User: This target's site offers an exposed tryptophan beside a proline, with acidic residues close by. What makes a nanobody suit it? The target is a PIN domain-containing protein: MSIVLIDTCVLTDLATPESECFPWSADTLECLDADHVFVINPIIYAECAIGYTTIEEMEAFIAHLDFSVKPLPHEALFLAGKAFLHYRKNKGLKSNVLPDFFIGAHAAVEKYLLMTRDKGRFSTYFPSVELILPFQ
The starting nanobody, the first working design, is: QVQLQESGGGLVQAGGSLRLSCAASGNISSLGFMGWYRQAPGKEREFVAGIVRSIIGYADSVKGRFTISRDNAKNTVYLQMNSLKPEDTAVYYCAARDREEGKFYWGQGTQVTVSS

The two are predicted to dock like this:
Amino acid sequence: MSIVLIDTCVLTDLATPESECFPWSADTLECLDADHVFVINPIIYAECAIGYTTIEEMEAFIAHLDFSVKPLPHEALFLAGKAFLHYRKNKGLKSNVLPDFFIGAHAAVEKYLLMTRDKGRFSTYFPSVELILPFQ
Amino acid sequence: QVQLQESGGGLVQAGGSLRLSCAASGNISSLGFMGWYRQAPGKEREFVAGIVRSIIGYADSVKGRFTISRDNAKNTVYLQMNSLKPEDTAVYYCAARDREEGKFYWGQGTQVTVSS
Repeated sequence: MSIVLIDTCVLTDLATPESECFPWSADTLECLDADHVFVINPIIYAECAIGYTTIEEMEAFIAHLDFSVKPLPHEALFLAGKAFLHYRKNKGLKSNVLPDFFIGAHAAVEKYLLMTRDKGRFSTYFPSVELILPFQ
Repeated sequence: QVQLQESGGGLVQAGGSLRLSCAASGNISSLGFMGWYRQAPGKEREFVAGIVRSIIGYADSVKGRFTISRDNAKNTVYLQMNSLKPEDTAVYYCAARDREEGKFYWGQGTQVTVSS
């Protein structure tokens, strides 16, 4: 039973049925459901929470999807910091550790599959992580 | 190679109800998402409701008034539309996505007209 970390964009799609991407994210989730366990982490939780008025509404949504929230181990936090340092040395303009570095590092350390619509910085800074793209 | 056939549209007074149906036929074994979209004259097509197995979603404008359901044995999706308003007037299209090809199939649409 493989474990899949659900990136913020996918979780947001599932919460936003009017999105053009909802059918793609929902179909991919349902295709994997029989053989996979789905998780999110505190970073993904926090990003998705922007769209909720109360924690109770957010918790009800997560419970409906049967997603568990996994804490980030120290190894993932350390790796995220090192990946951000590499990003800045490659002339990255952001001054704070980006959510992608925490998310990518978590998947890399725990050997999760990562379901996302945007391979972006994941493919550059976490090439060992196997990505699940909703359209593939 | 998927055909979608909508039915149930028509003319209704504000506050009334209609039930739309969409039957899928052809090579349907890998269909996943099914849903309803609508297009009013001079406007872009907009999402109304969608269903993927256990996940159901509604546009904010119809939440609480419309209910989507699916009969998997008949490969048919339904849209129960209650408390209809003139702004619900549109052509309603059924859509389905094939999970293996990633392709959307669309019905020809059914007219819903809500008079005030």
Residues are numbered sequentially along each chain. The site includes target residues F22, P23, W24, A26, D27 and E30.

Expert: Take the substitutions one at a time, each against the working design of the moment. Every structure and every verdict on binding here is computed; none comes from a laboratory measurement.

User: Start with F33->R, in CDR1, which trades an aromatic ring for a long, positively charged chain. Is this variant going to bind the target worse?

Expert: Yes, worse, by prediction, so F33 stays. Neither version settles into a pose clear enough to read contacts from. Losing a greasy ring may be the cost, but the contacts can't confirm it.

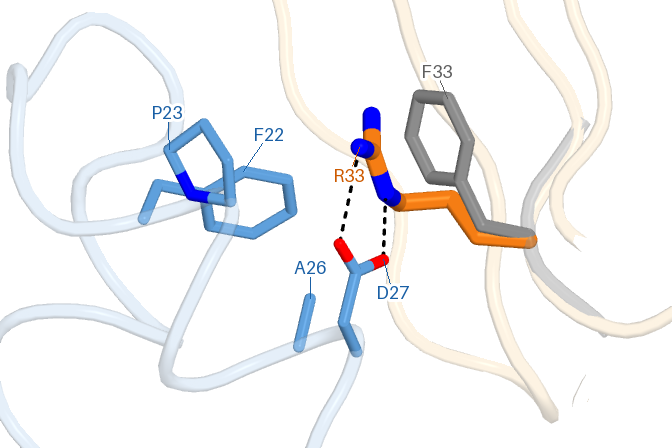
F33->R, with the old side chain in gray, the new one in orange and target residues F22, P23, A26 and D27 in blue. The close-ups each come from a single predicted structure, whose polar contacts are dashed; the text counts only contacts that most of the models share.

User: Next, G32->Q/S54->D/F104->G: one substitution in each CDR, adding a polar chain, adding a negative charge and removing an aromatic ring. Verdict?

Expert: Detrimental, the prediction says, and the working design is unchanged. No reliable contacts exist before or after, and with three substitutions made together, none can be singled out for blame.

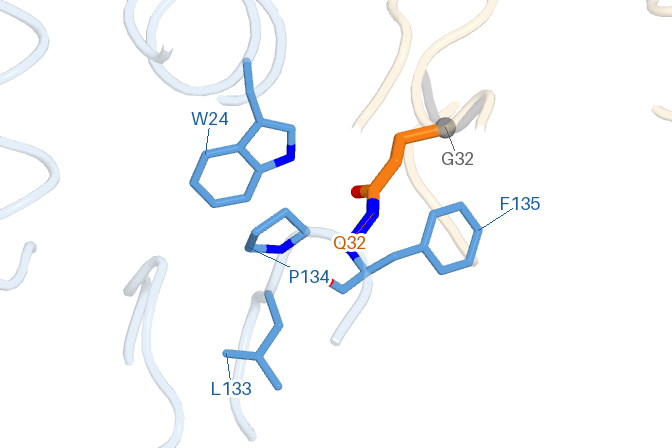
G32->Q from the triple variant, with target residues W24, L133, P134 and F135.

User: Take F104 in CDR3 alone, then. F104->L keeps it greasy but drops the ring. Compared with the working design, has binding to the target improved?

Expert: No, predicted binding has declined, and F104 is kept. The pose is still too uncertain to show why. Since leucine is also greasy, the aromatic ring itself may matter here.

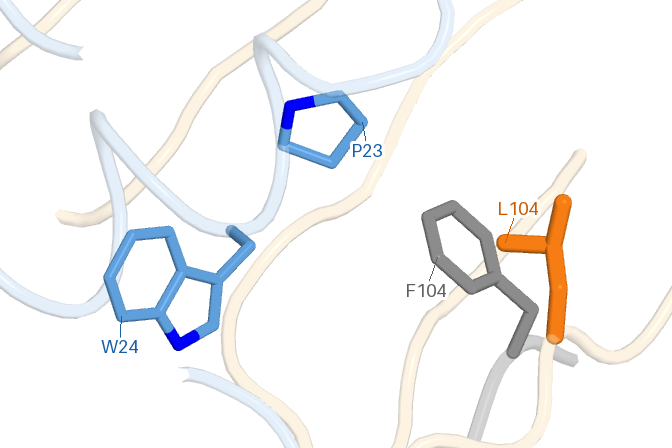
F104->L, with target residues P23 and W24.

User: I need a binder at least as good as the working design. R97->K, also in CDR3, keeps the positive charge. Does it clear that bar?

Expert: No, it is predicted to fall short, so R97 remains. Positive charge alone evidently doesn't satisfy this position in the model. Arginine's broad, flat end group, which lysine lacks, may be part of the difference, though no dependable contacts show it.

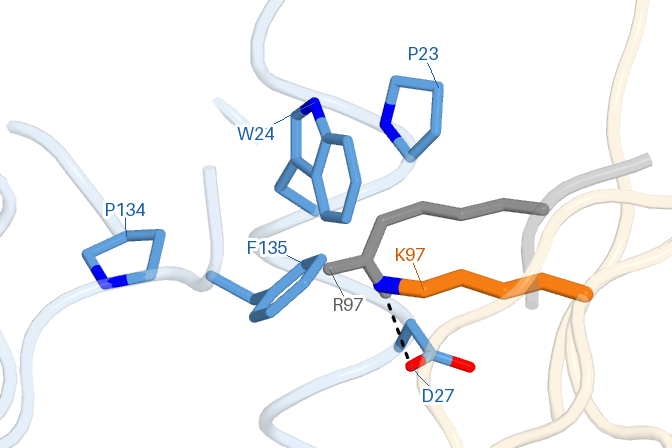
R97->K, with target residues P23, W24, D27, P134 and F135.

User: V52->I in CDR2 adds just one carbon. Does binding rise?

Expert: No, it falls, according to the prediction, and V52 stays. Isoleucine is as greasy as valine but bulkier, so space may be tight. That is a guess, as the contacts remain unresolved.

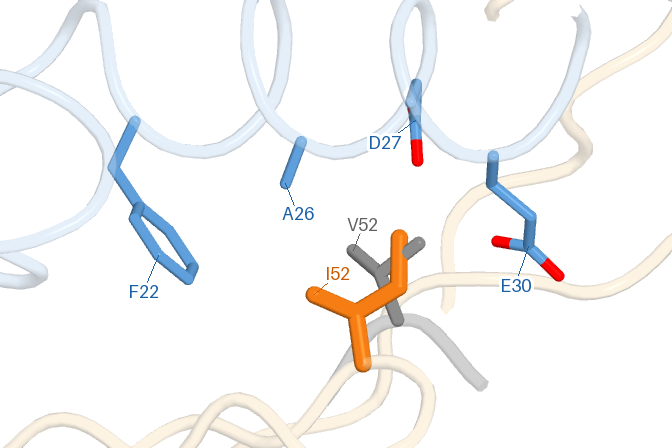
V52->I, with target residues F22, A26, D27 and E30.

User: The neighboring CDR2 residue is R53. What would you expect R53->K to do to the strength of binding, if anything?

Expert: Probably strengthen it: the variant is predicted to be better and becomes the working design. K53 now rests against the target's E30, an oppositely charged partner. Arginine is positive too, so charge doesn't explain the gain, and the earlier pose is too unclear for comparison.

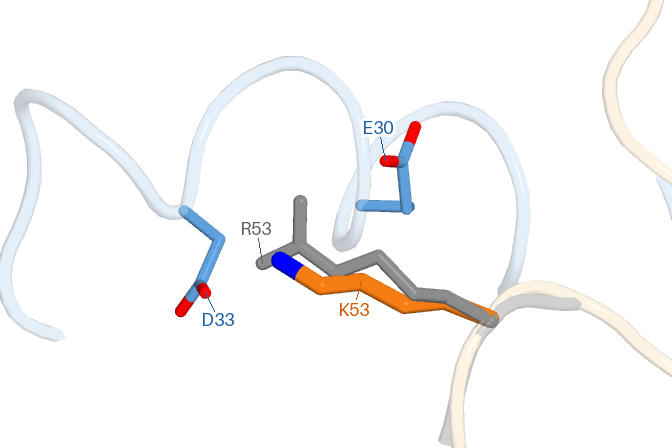
R53->K, with target residues E30 and D33.

User: On that new working design, G32->Y puts a large ring in CDR1 where there was no side chain. Is it going to bind the target worse?

Expert: Yes, far worse, in the prediction, so G32 is retained. The glycine only grazes the target's D27; with tyrosine, the modelled complex loses its clear arrangement. The ring may lack room in this setting.

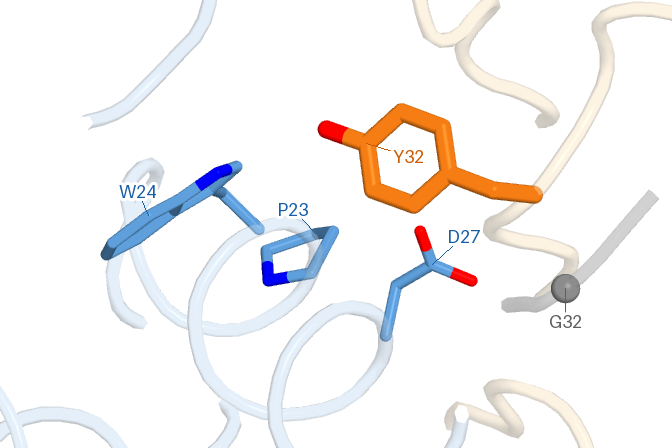
G32->Y, with target residues P23, W24 and D27.

User: E100->R in CDR3 reverses a charge. Verdict?

Expert: Neutral: predicted binding is about the same, and E100 stays in the working design. Neither side chain holds a lasting contact with the target, which fits the lack of effect.

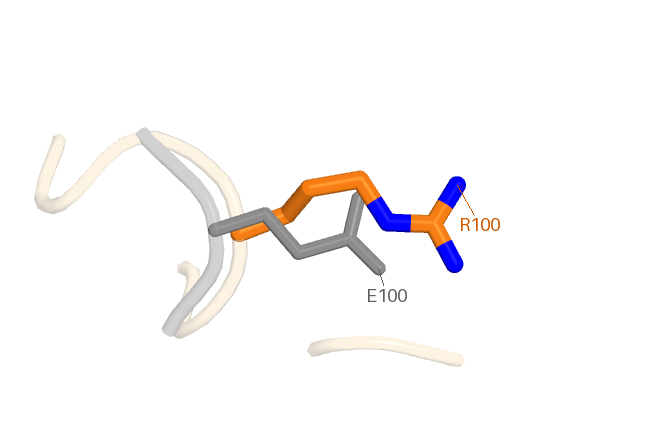
E100->R, with no target residue close enough to be drawn.

User: G57->E, in CDR2, adds both bulk and negative charge. Has binding improved over the working design?

Expert: No, it is predicted to decline sharply, and G57 is kept. The glycine sits lightly by the target's P17, and the glutamate variant yields no trustworthy pose. P17's neighbor in the chain is E18, so repulsion between like charges is one possible cause.

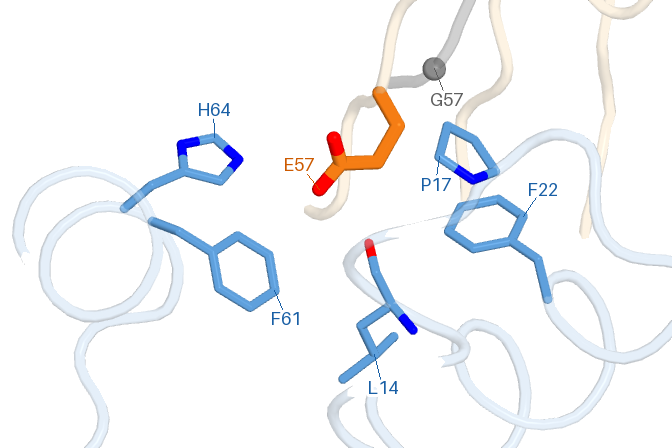
G57->E, with target residues L14, P17, F22, F61 and H64.

User: Back to position 52, this time with V52->T, which is similar in size to valine but polar. Is it at least as good as the working design?

Expert: Yes, and it surpasses it in the prediction, so T52 is carried forward. V52 packs against the target's A26 and E30; T52 keeps the A26 contact. Nearby, S54 gains hydrogen bonds to E30 through both its backbone and its side chain, and A59 comes to rest on E18. A polar residue of valine's size may simply suit this partly charged surface better.

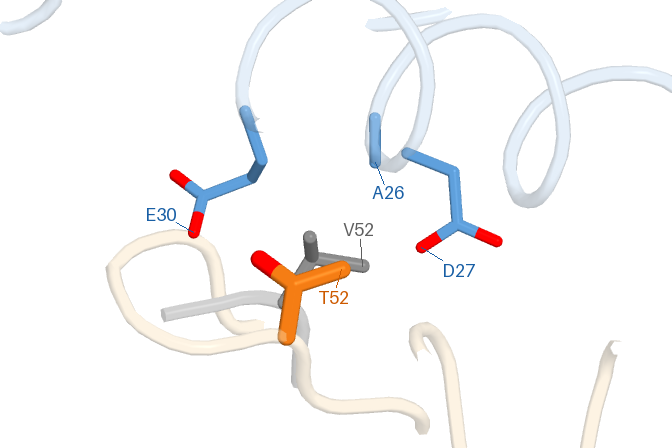
V52->T, with target residues A26, D27 and E30.

User: Now G32->Y/R97->Y/E100->R, made together on the T52 design. Does binding rise?

Expert: Yes, it rises by a large margin, as predicted, and all three substitutions join the working design. Y32 packs on the target's D27, E30 and C31, and its backbone hydrogen-bonds to D27. Y97 gives up R97's salt bridge with D27 but still packs on P23 and W24, now touching D27 as well. R100 only skims F135, as E100 did. Elsewhere, F33 gains contact with A26 and D27, and F47 with F22, while S54 loses its hydrogen bonds to E30. Added aromatic surface probably helps, but the credit belongs to the group.

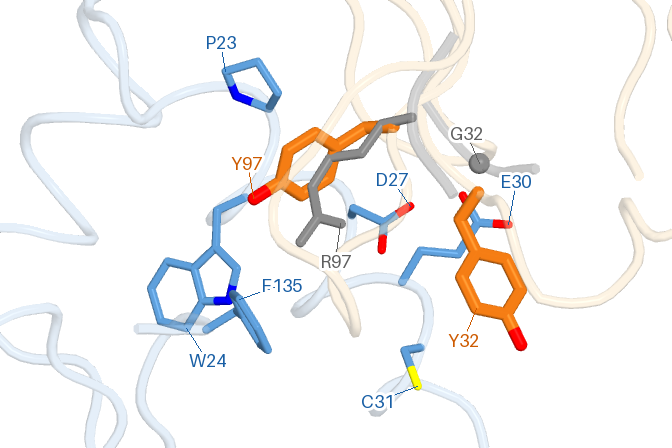
G32->Y and R97->Y, with target residues P23, W24, D27, E30, C31 and F135.

User: A59 in CDR2 lies against the target's acidic E18. What would you expect A59->R to do to the strength of binding?

Expert: Probably nothing; the two are predicted to be about equal, and A59 stays. R59 keeps the packing on E18 and adds a salt bridge to it. The contacts alone don't explain why that brings no gain.

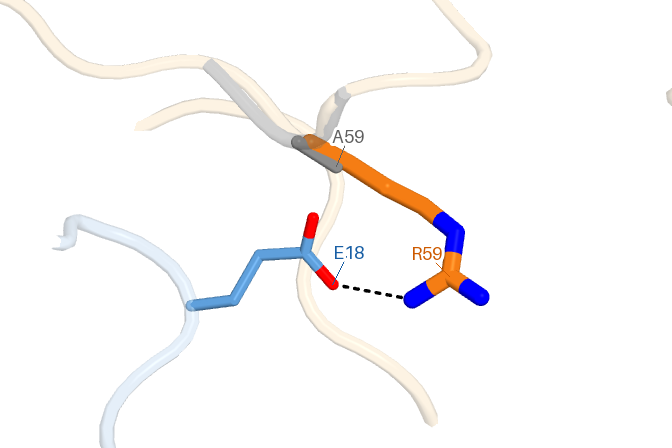
A59->R, with target residue E18.

User: Consider Y32->K/I55->K/Y97->Q, which replaces two aromatic residues and one greasy one with polar or charged chains. Is it going to bind the target worse?

Expert: Yes, far worse, by prediction, and the working design stands. Before the change, Y32 covers D27, E30 and C31, I55 packs on F22 and A26, and Y97 lies on P23, W24 and D27. Afterwards no dependable pose remains. Lost greasy surface is a likely cause, though the shares of the three can't be separated.

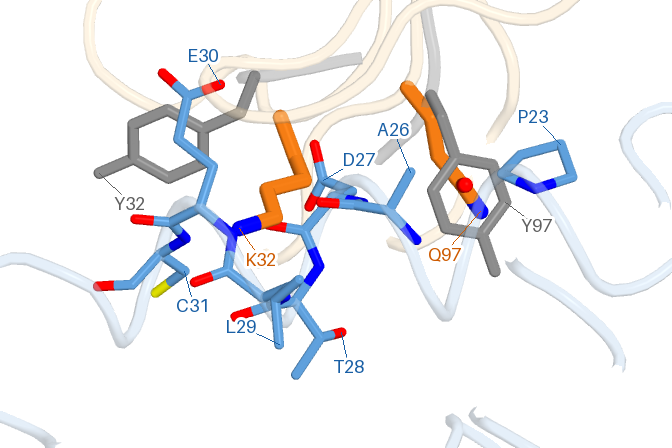
Y32->K and Y97->Q, with target residues P23, A26, D27, T28, L29, E30 and C31.

User: L31->K brings a positive charge near D27 from CDR1. Verdict?

Expert: Neutral, with predicted binding about level, so L31 remains. Leucine and lysine alike make only slight contact with the target's D27, so little seems to depend on this side chain.

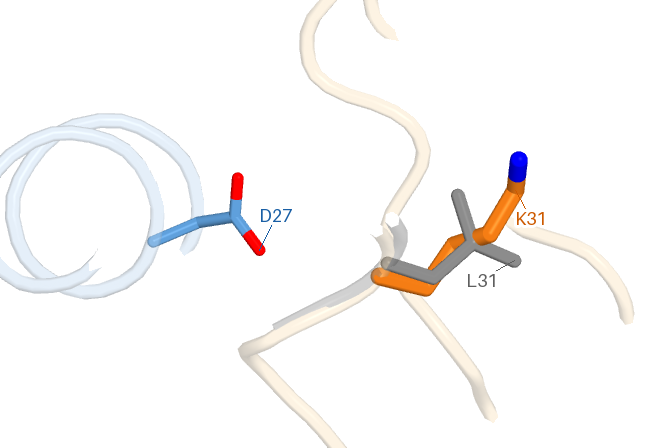
L31->K, with target residue D27.

User: R99, in CDR3, packs on the target's D27, T28 and C31 and forms a salt bridge with D27. R99->T is shorter and uncharged. Does it improve on the working design?

Expert: No, binding is predicted to drop steeply, and R99 is kept. T99 does form hydrogen bonds with D27 and T28, but the salt bridge and the packing on D27 and C31 disappear. F33 also loses A26, and K53 its backbone hydrogen bond to E30. Losing both charge and reach probably outweighs the new bonds.

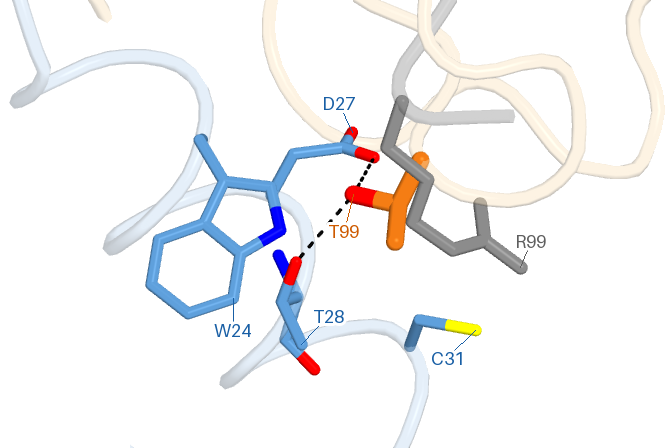
R99->T, with target residues W24, D27, T28 and C31.

User: K53->Y swaps the CDR2 lysine's charge for a ring. Is the variant at least as good as the working design?

Expert: Yes, it matches it in the prediction, without beating it, so K53 stays. Either residue packs on the target's E30 and hydrogen-bonds to it through the backbone, a bond that doesn't rely on the side chain. T52 and S54 gain hydrogen bonds to E30 too, yet no predicted benefit follows.

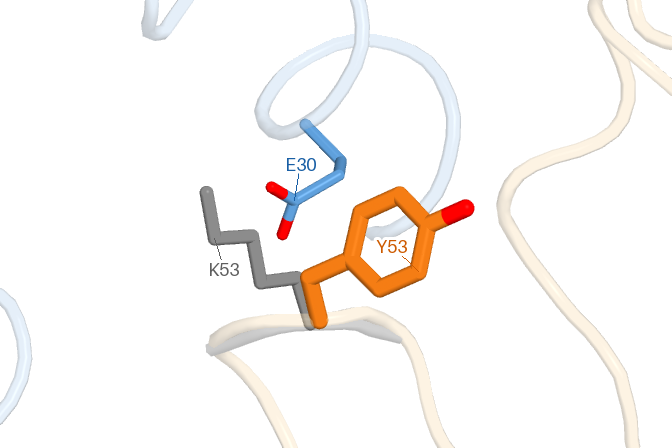
K53->Y, with target residue E30.

User: Return to R99 with R99->F, which offers a large ring instead of a charge. Does binding rise?

Expert: No, it falls far below the working design, by prediction, and R99 remains. The salt bridge with D27 has no replacement, and the pose is no longer clear. Size without positive charge seems not to be enough here.

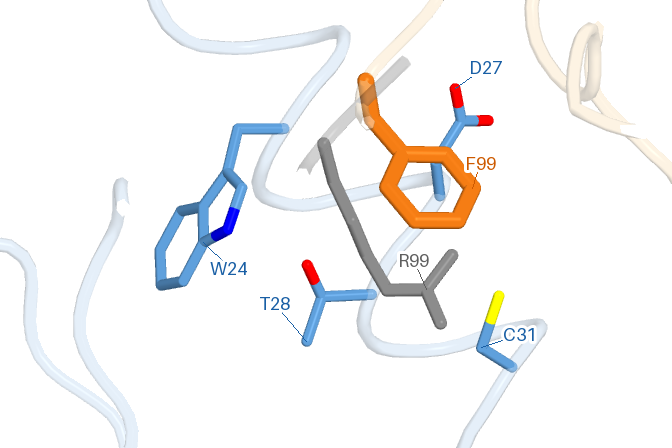
R99->F, with target residues W24, D27, T28 and C31.

User: Which design comes out on top overall?

Expert: The one carrying R53->K, V52->T, G32->Y, R97->Y and E100->R, predicted to bind far better than the start: QVQLQESGGGLVQAGGSLRLSCAASGNISSLYFMGWYRQAPGKEREFVAGITKSIIGYADSVKGRFTISRDNAKNTVYLQMNSLKPEDTAVYYCAAYDRREGKFYWGQGTQVTVSS

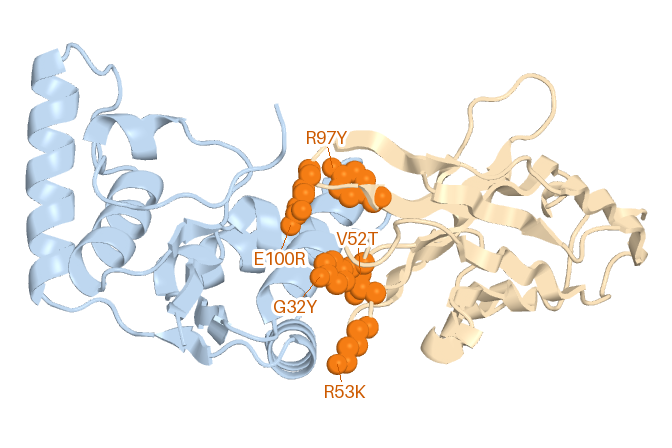
The whole complex, with the target in pale blue, the binder in pale orange and the side chains that differ from the start as orange spheres.

User: So what does this target want from a binder?

Expert: The predictions favor a greasy, largely aromatic face with a well-placed positive charge. F33 and F104 are best left as aromatic residues: F33 lies on the target's F22, P23, A26 and D27, and F104 on P23. Tyrosines at 32 and 97 cover D27 and the P23/W24 surface, but their benefit appears only in combination, and G32->Y alone does badly in an earlier design. I55 packs on F22 and A26, though its importance is tested only within a group.

R99 needs its positive charge and length to pair with D27; neither a small polar residue nor a ring replaces it. Position 52 favors a small polar side chain over a bulkier greasy one. Position 53, against E30, accepts lysine or tyrosine.

Avoid negative charge and bulk at G57, near P17. Positions 31, 59 and 100 look tolerant, and extra charge there earns nothing in the variants tried. New hydrogen bonds or salt bridges are no guarantee of a better prediction, so protect the aromatic packing and the R99–D27 pair first.